# Redesigning a minibinder against a bacterial TIGR04076 family protein

This site asks a binder to handle charge and grease side by side. Lysine and arginine side chains lie among methionine and aromatic residues, on a helix and the loop that follows it. Each of these basic residues offers both a positive tip and a hydrocarbon stem, so a binder side chain can pair with the charge or rest against the carbons.

The target is a bacterial TIGR04076 family protein, or possibly one domain of it: MNAKVKITVLKRLVHKEFLEKFAESVWPPCERLSENQEFISENVNMPDGFCSWAWTDIQKYVMTLARGGNFRGTKPGLFITCCTDGYRPVIFKLERINGS

The starting design is a 94-residue minibinder: SYNEMGYDLDYYGEMLANMIMDMLPPMGVESEKDKREILKLIAKFMKSSKKGKQKVAEEIADKMVEVFKENEIDMSEEGIKEMAMDYASLFMNR

Computed backbone of the complex, before any changes:
Amino acid sequence: MNAKVKITVLKRLVHKEFLEKFAESVWPPCERLSENQEFISENVNMPDGFCSWAWTDIQKYVMTLARGGNFRGTKPGLFITCCTDGYRPVIFKLERINGS
Amino acid sequence: SYNEMGYDLDYYGEMLANMIMDMLPPMGVESEKDKREILKLIAKFMKSSKKGKQKVAEEIADKMVEVFKENEIDMSEEGIKEMAMDYASLFMNR
């Protein structure tokens, strides 16, 4: 199977308490991605304009979905995950498309 | 760590092992025996030459097919092999 995977930016979180305690400045939510922004991964490739750091965090889930794998506890063809920014994590929905 | 268990992995070998071992239980593979068998092949993969890594990646793929069938996971043999090759490809040049 070689399905496309849609990546949707669900939320851009900010841990203000951690910024105040540990960061040297105040930072806004992630400036690289916008809420409700959508990307399509084809051939298990990073979509144009996607964050390369987040891609390294999530690509294993994209690979799994694109090849027909599913995750227990989530509806088939779906996965919810995030990037590893500890101050300002971005929450993603991953969805297998084009074959359902 | 996997090295404390005796698998003799370098930095990138531990990254591949962590990725695969973290993905297996959510997909329905929970047997420690099956995980250990895959870990042995990951160690072999990391010790192999660049060209030899391709052959060992195919061994990992074949083993994952066996394990997934034993656990009755609803995924095609072709899909399992492609997924295993995708995971391994991240480390082919290491």
């Amino acid at each position: 199977m070689n399905a496309k995977v849609k990546i949707t930016v669900l939320k851009r979180l900010v841990h203000k308490e951690f910024l105040e305690k540990f960061a040297e400045s105040v930072w806004p939510p992630c400036e690289r991605l916008s809420e409700n922004q959508e990307f399509i991964s084809e051939n298990v490739n990073m979509p144009d304009g996607f964050c390369s750091w987040a891609w390294t965090d999530i690509q294993k889930y994209v690979m799994t979905l694109a090849r027909g794998g599913n995750f227990r506890g989530t509806k088939p063809g779906l996965f919810i995950t995030c990037c590893t920014d500890g101050y300002r994590p971005v929450i993603f929905k991953l969805e297998r498309i084009n074959g359902s | 760590s996997y090295n404390e268990m005796g698998y003799d992995l370098d930095y990138y070998g531990e990254m591949l092992a962590n990725m695969i071992m973290d993905m297996l239980p959510p997909m329905g593979v929970e047997s420690e025996k099956d995980k250990r068998e895959i870990l042995k092949l990951i160690a072999k993969f990391m010790k192999s030459s660049k060209k030899g890594k391709q052959k060992v990646a195919e061994e990992i793929a074949d083993k994952m097919v066996e394990v997934f069938k034993e656990n009755e996971i609803d995924m095609s043999e072709e899909g399992i092999k492609e997924m295993a090759m995708d995971y391994a490809s991240l480390f082919m040049n290491r």

All structures here are computer models, and all outcomes are predictions drawn from them rather than measurements. Each trial makes its swaps in the best design so far, the incumbent, and is compared with it.

## Trial 1: Y87F

When Y87F is applied, the binder's predicted hold on the target strengthens. Tyr87, in the binder's fourth helix, lies against target Lys60 and Met63 and hydrogen-bonds to Thr64. Phenylalanine gives up that bond but keeps the packing, suggesting that the ring matters more than the hydroxyl. Among other shifts, binder Asp22 gains a salt bridge to target Lys60, while binder Met23 leaves Lys60 and Phe71. This variant becomes the incumbent.

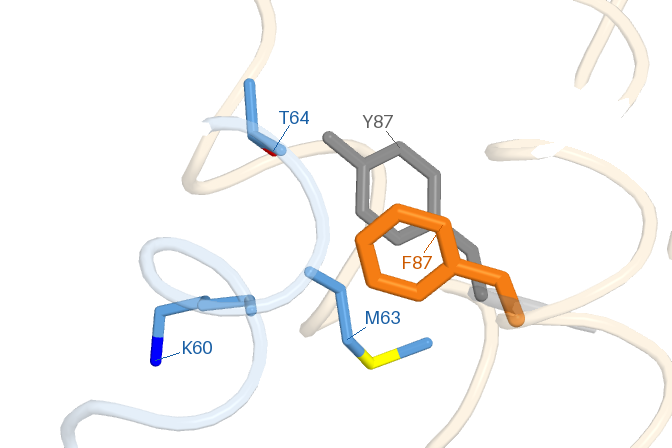
Y87F is shown with the old side chain in gray, the new one in orange, and target Lys60, Met63 and Thr64 in blue. Only one of the repeated predictions is pictured each time, with dashes for its possible hydrogen bonds; the text follows the consensus of the predictions, so the two can differ.

## Trial 2: E82R

Predicted binding after E82R is weaker. Glu82, also in the fourth helix, hydrogen-bonds to the backbone of target Met1 and rests on Arg67. Arginine touches both residues but loses the bond and brings positive charge close to Arg67, a likely source of repulsion.

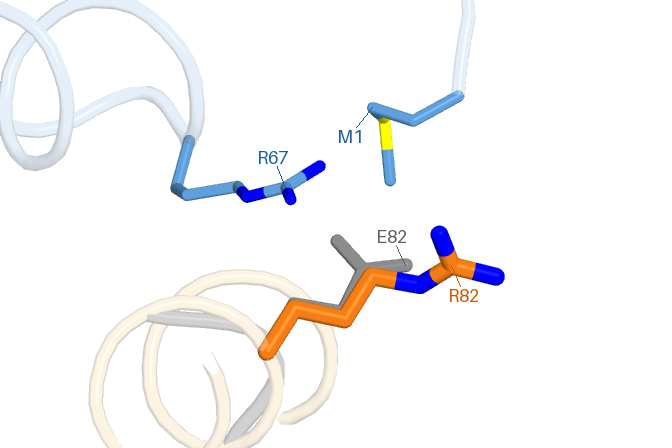
E82R is shown beside target Met1 and Arg67.

## Trial 3: M83K

The M83K variant is expected to bind far worse. Binder Met83 nestles against target Thr64 and Arg67. With lysine there, the complex cannot be modelled reliably, so the new contacts are unknown. Placing a positive charge in a packed spot beside Arg67 is plausibly costly.

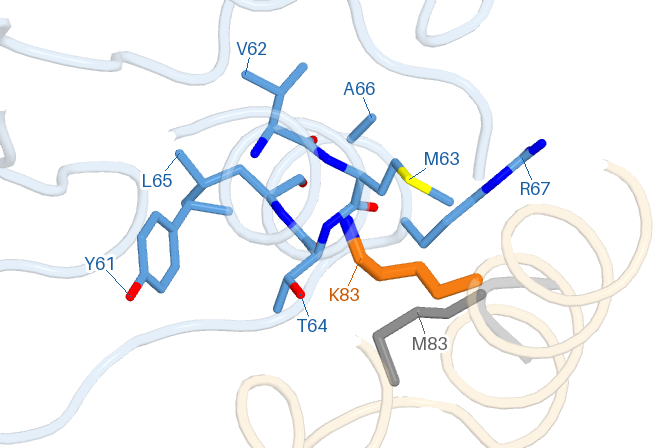
The M83K variant is laid onto the earlier design's pose, with target residues Tyr61 through Arg67.

## Trial 4: M19R

Computationally, the binder carrying M19R compares unfavorably with the incumbent. Met19, in the binder's first helix, leans on target Lys60. Arginine keeps that contact and adds a hydrogen bond to target Gln59, but the bond may not repay the cost of a positive charge near lysine.

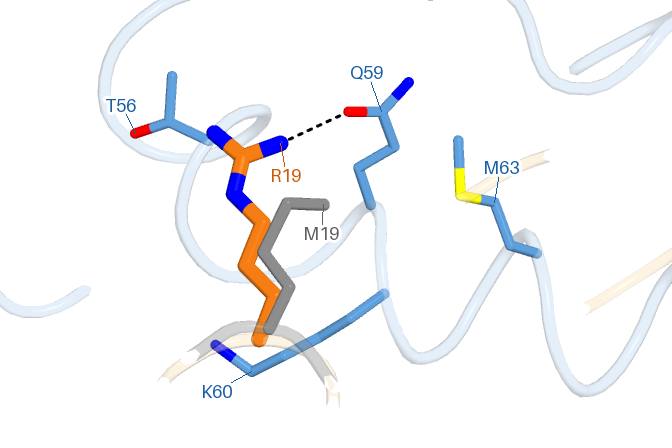
M19R is shown with target Thr56, Gln59, Lys60 and Met63.

## Trial 5: F87E

With F87E, the grip on the target should weaken sharply. Binder Phe87 covers target Lys60 and Met63, whereas the glutamate variant has no dependable placement. An acid might seem a natural partner for lysine, but this position probably needs nonpolar surface.

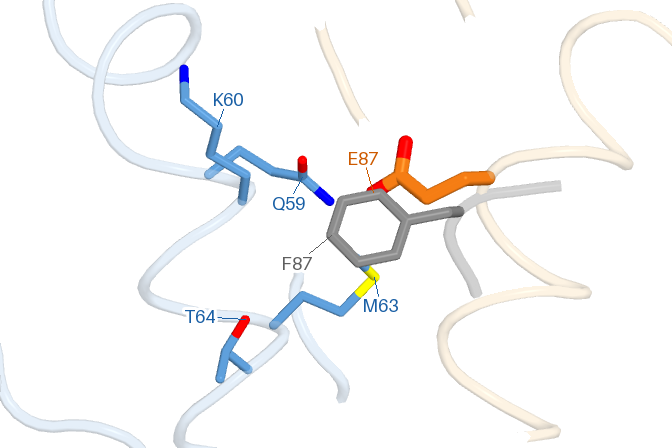
F87E is shown with target Gln59, Lys60, Met63 and Thr64.

## Trial 6: F87N

Binding after F87N is modelled as weaker, and the binder's position is again uncertain. Asparagine is neutral, yet too small and polar to reproduce the ring's packing on target Lys60 and Met63. Its smaller penalty hints that glutamate's charge adds to the cost of losing the ring.

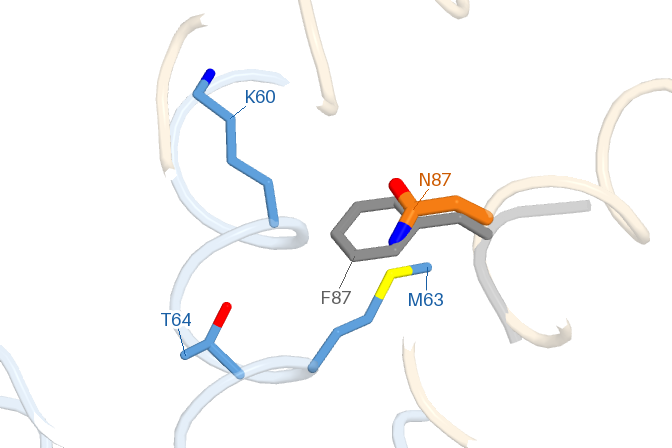
F87N is shown with target Lys60, Met63 and Thr64.

## Trial 7: E30S

The E30S variant is predicted to bind worse. Glu30, in a binder loop, forms a salt bridge with target Arg72. Serine is short and uncharged, so it cannot replace that pairing, which may explain the decline. The model leaves the variant's contacts unresolved.

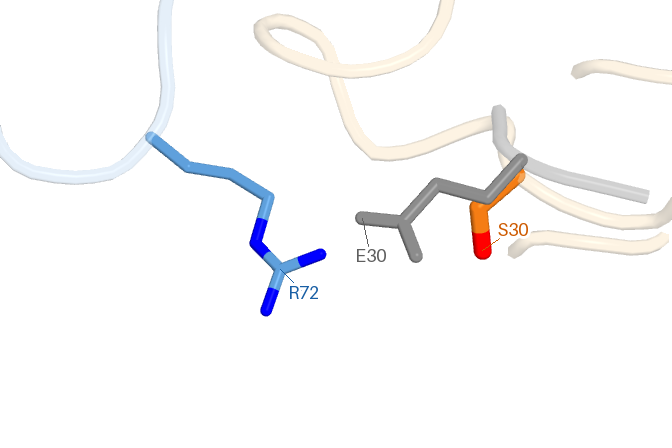
E30S is shown beside target Arg72.

## Trial 8: E82K

In the calculations, the binder carrying E82K falls behind the incumbent. Like arginine, lysine loses the bond to target Met1 and sets a positive charge near Arg67, again suggesting repulsion. Binder Met19 also slips off target Lys60.

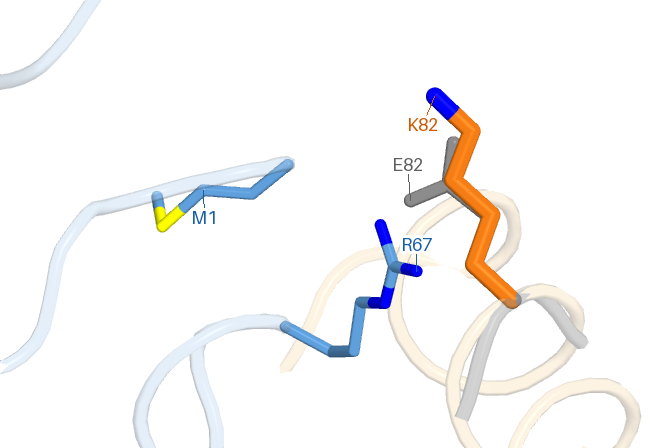
E82K is shown with target Met1 and Arg67.

## Trial 9: E82N

When E82N is applied, the interaction should weaken. No trustworthy arrangement emerges to show what replaces glutamate's contacts with target Met1 and Arg67. Since asparagine is neutral, repulsion cannot account for every setback at this position.

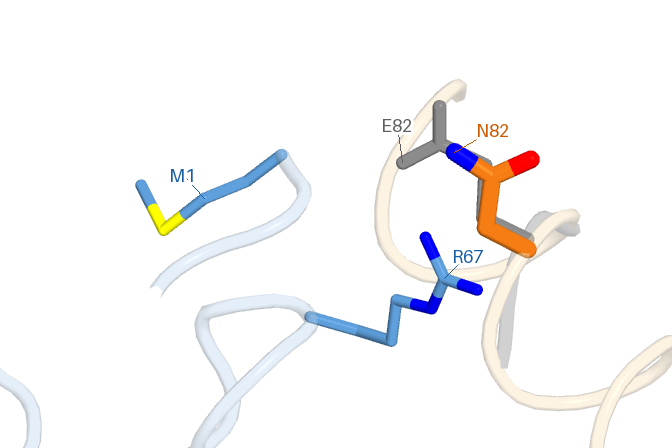
E82N is shown near target Met1 and Arg67.

## Trial 10: P25F and E82L

Predicted binding after P25F and E82L together is stronger. Pro25, in the binder's first helix, only grazes target Arg72, while Phe25 hydrogen-bonds to it through the backbone. Leu82 gives up the bond to target Met1 but stays against Arg67, whose hydrocarbon stem may suit it. Binder Met19 loses touch with target Lys60. Neither swap is tested alone, so neither can take the credit. Both pass into the new incumbent.

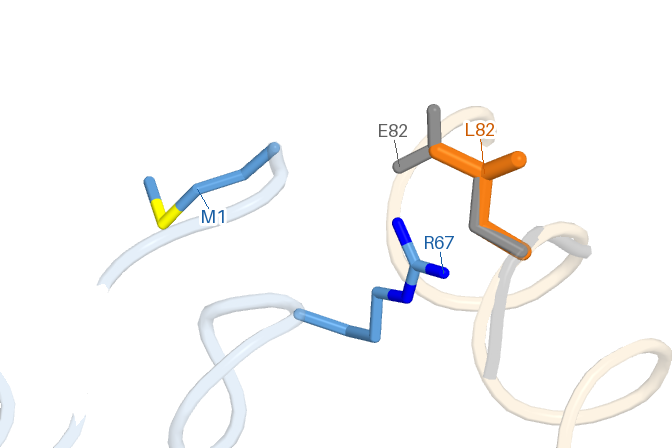
E82L is shown with target Met1 and Arg67.

## Trial 11: P26A

The P26A variant is computed to bind far better. In the binder's first helix, both proline and alanine sit against target Phe71 and Phe79 and form a backbone-to-backbone hydrogen bond with Arg72. Elsewhere, binder Met19 returns to target Lys60, and binder Met23 meets target Thr64.

The unchanged local contacts do not explain so large a gain. Replacing proline's rigid ring with a small, helix-friendly residue may let this segment settle more comfortably. Ala26 is carried forward.

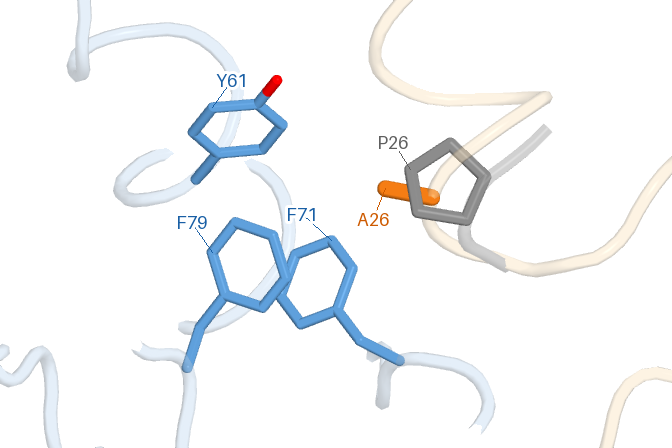
P26A is shown with target Tyr61, Phe71 and Phe79.

## Trial 12: A26V

Computationally, the binder carrying A26V fares much worse than the incumbent. Valine keeps target Phe71 and the backbone bond to Arg72 but loses target Phe79. Binder Met23 picks up contacts, while the binder's Asp22 loses its salt bridge to Lys60 and its Met27 leaves Phe71. Valine branches close to the backbone and may fit poorly here, displacing its neighbors.

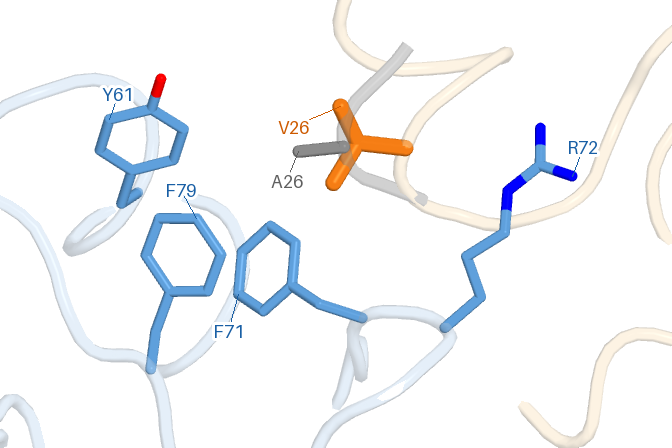
A26V is shown with target Tyr61, Phe71, Arg72 and Phe79.

## Trial 13: M27Y and F87E

When M27Y and F87E are applied together, binding should weaken greatly. In the incumbent, Met27 lies on target Thr64 and Phe71, and Phe87 on target Lys60 and Met63. The variant cannot be placed with confidence. F87E alone is already very damaging in an earlier design, so this trial says little about tyrosine at 27.

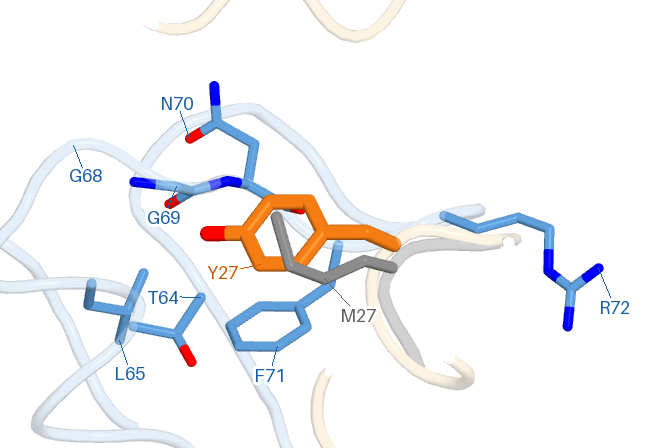
The variant carrying M27Y is laid onto the earlier design's pose, with target Thr64, Leu65 and Gly68 through Arg72.

## Trial 14: E30D

Expected binding after E30D is about the same. Aspartate is shorter than glutamate but still makes the salt bridge to target Arg72. Taken with the serine result, this suggests that charge matters more than exact length in this binder loop. The incumbent keeps Glu30.

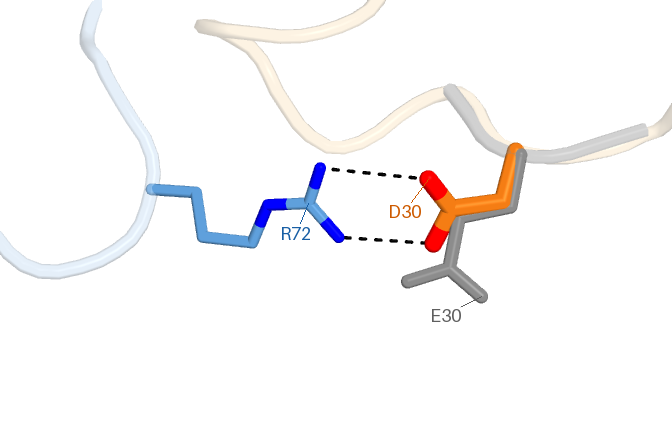
E30D is shown beside target Arg72.

## Trial 15: G79N

The G79N variant is predicted to bind better. Gly79, in the binder's fourth helix, hardly reaches target Arg67. Asparagine rests against it and hydrogen-bonds to the backbone of target Met1, the partner Glu82 once had. Binder Ala26 also gains target Tyr61. These additions apparently outweigh the loss of binder Phe25's bond to Arg72, Asp86's packing on Met63 and Leu90's on Gln59. Asn79 joins the incumbent.

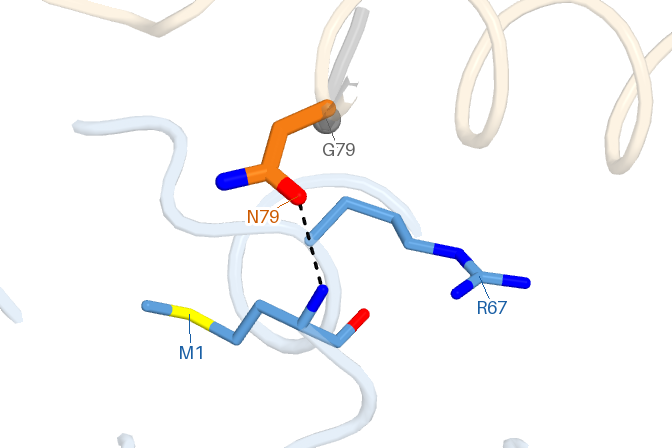
G79N is shown with target Met1 and Arg67.

## Trial 16: F25Q and N79W

In the model, the binder carrying F25Q and N79W does worse than the incumbent. At binder position 25, both phenylalanine and glutamine merely brush target Arg72. Binder Trp79 touches target Met1 and Arg67 but lacks asparagine's hydrogen bond. That loss is a plausible cause, though the two swaps cannot be separated.

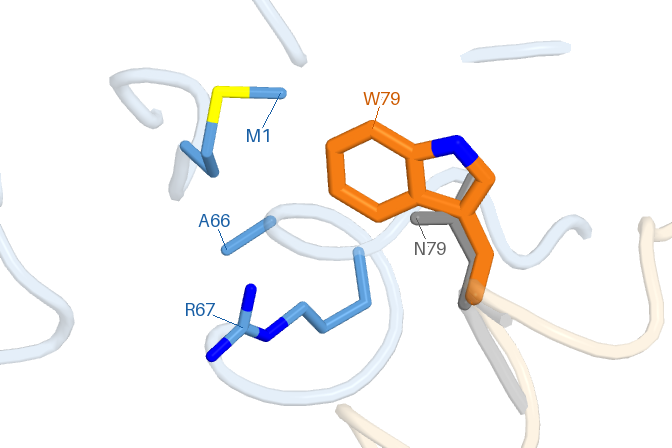
N79W is shown with target Met1, Ala66 and Arg67.

## Trial 17: D86V and F87I

With D86V and F87I, the predicted attachment weakens severely, and the binding geometry is uncertain. Valine cannot make binder Asp86's salt bridge to target Arg67. Isoleucine is nonpolar but lacks the flat ring that Phe87 lays on target Lys60 and Met63. Either swap, or both, could be responsible.

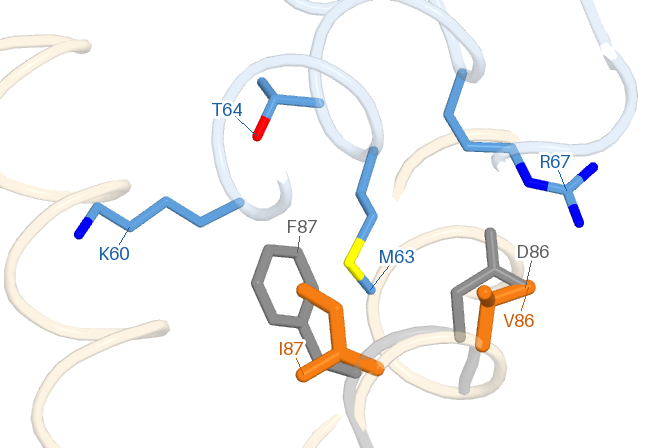
The D86V and F87I variant is laid onto the earlier design's pose, with target Lys60, Met63, Thr64 and Arg67.

## The final design and what the target wants

The best design comes from trial 15 and carries P25F, P26A, G79N, E82L and Y87F. Its interface is confidently modelled, and it is predicted to bind far better than the start.

Its sequence is: SYNEMGYDLDYYGEMLANMIMDMLFAMGVESEKDKREILKLIAKFMKSSKKGKQKVAEEIADKMVEVFKENEIDMSEENIKLMAMDFASLFMNR

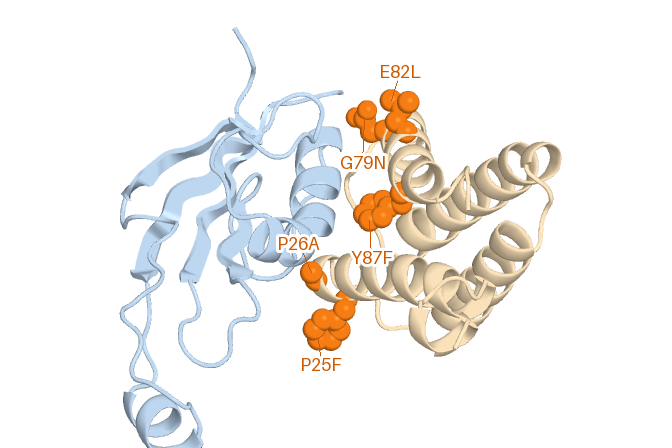
The final complex is shown with the target in pale blue, the binder in pale orange, and side chains that differ from the start as orange spheres.

The predictions favor nonpolar packing along the target's helix. The binder's Phe87 and Met19 rest on Lys60, its Phe87 and Leu90 on Met63, and its Met23, Met27 and Met83 on Thr64. Phenylalanine is the best residue tried at 87. At binder position 26, small alanine is preferred against the target's Tyr61, Phe71 and Phe79, with the backbone bonded to Arg72.

Around this core, the models favor an acid at binder position 30 for target Arg72, and asparagine at binder position 79 for the backbone of target Met1. Binder Asp22 and Asp86 pair with target Lys60 and Arg67, and Leu82 rests on Arg67, though no trial isolates their contributions.

The predictions argue against positive charge at binder positions 19, 82 and 83, asparagine at 82, valine at 26, serine at 30, and glutamate or asparagine in place of the ring at 87.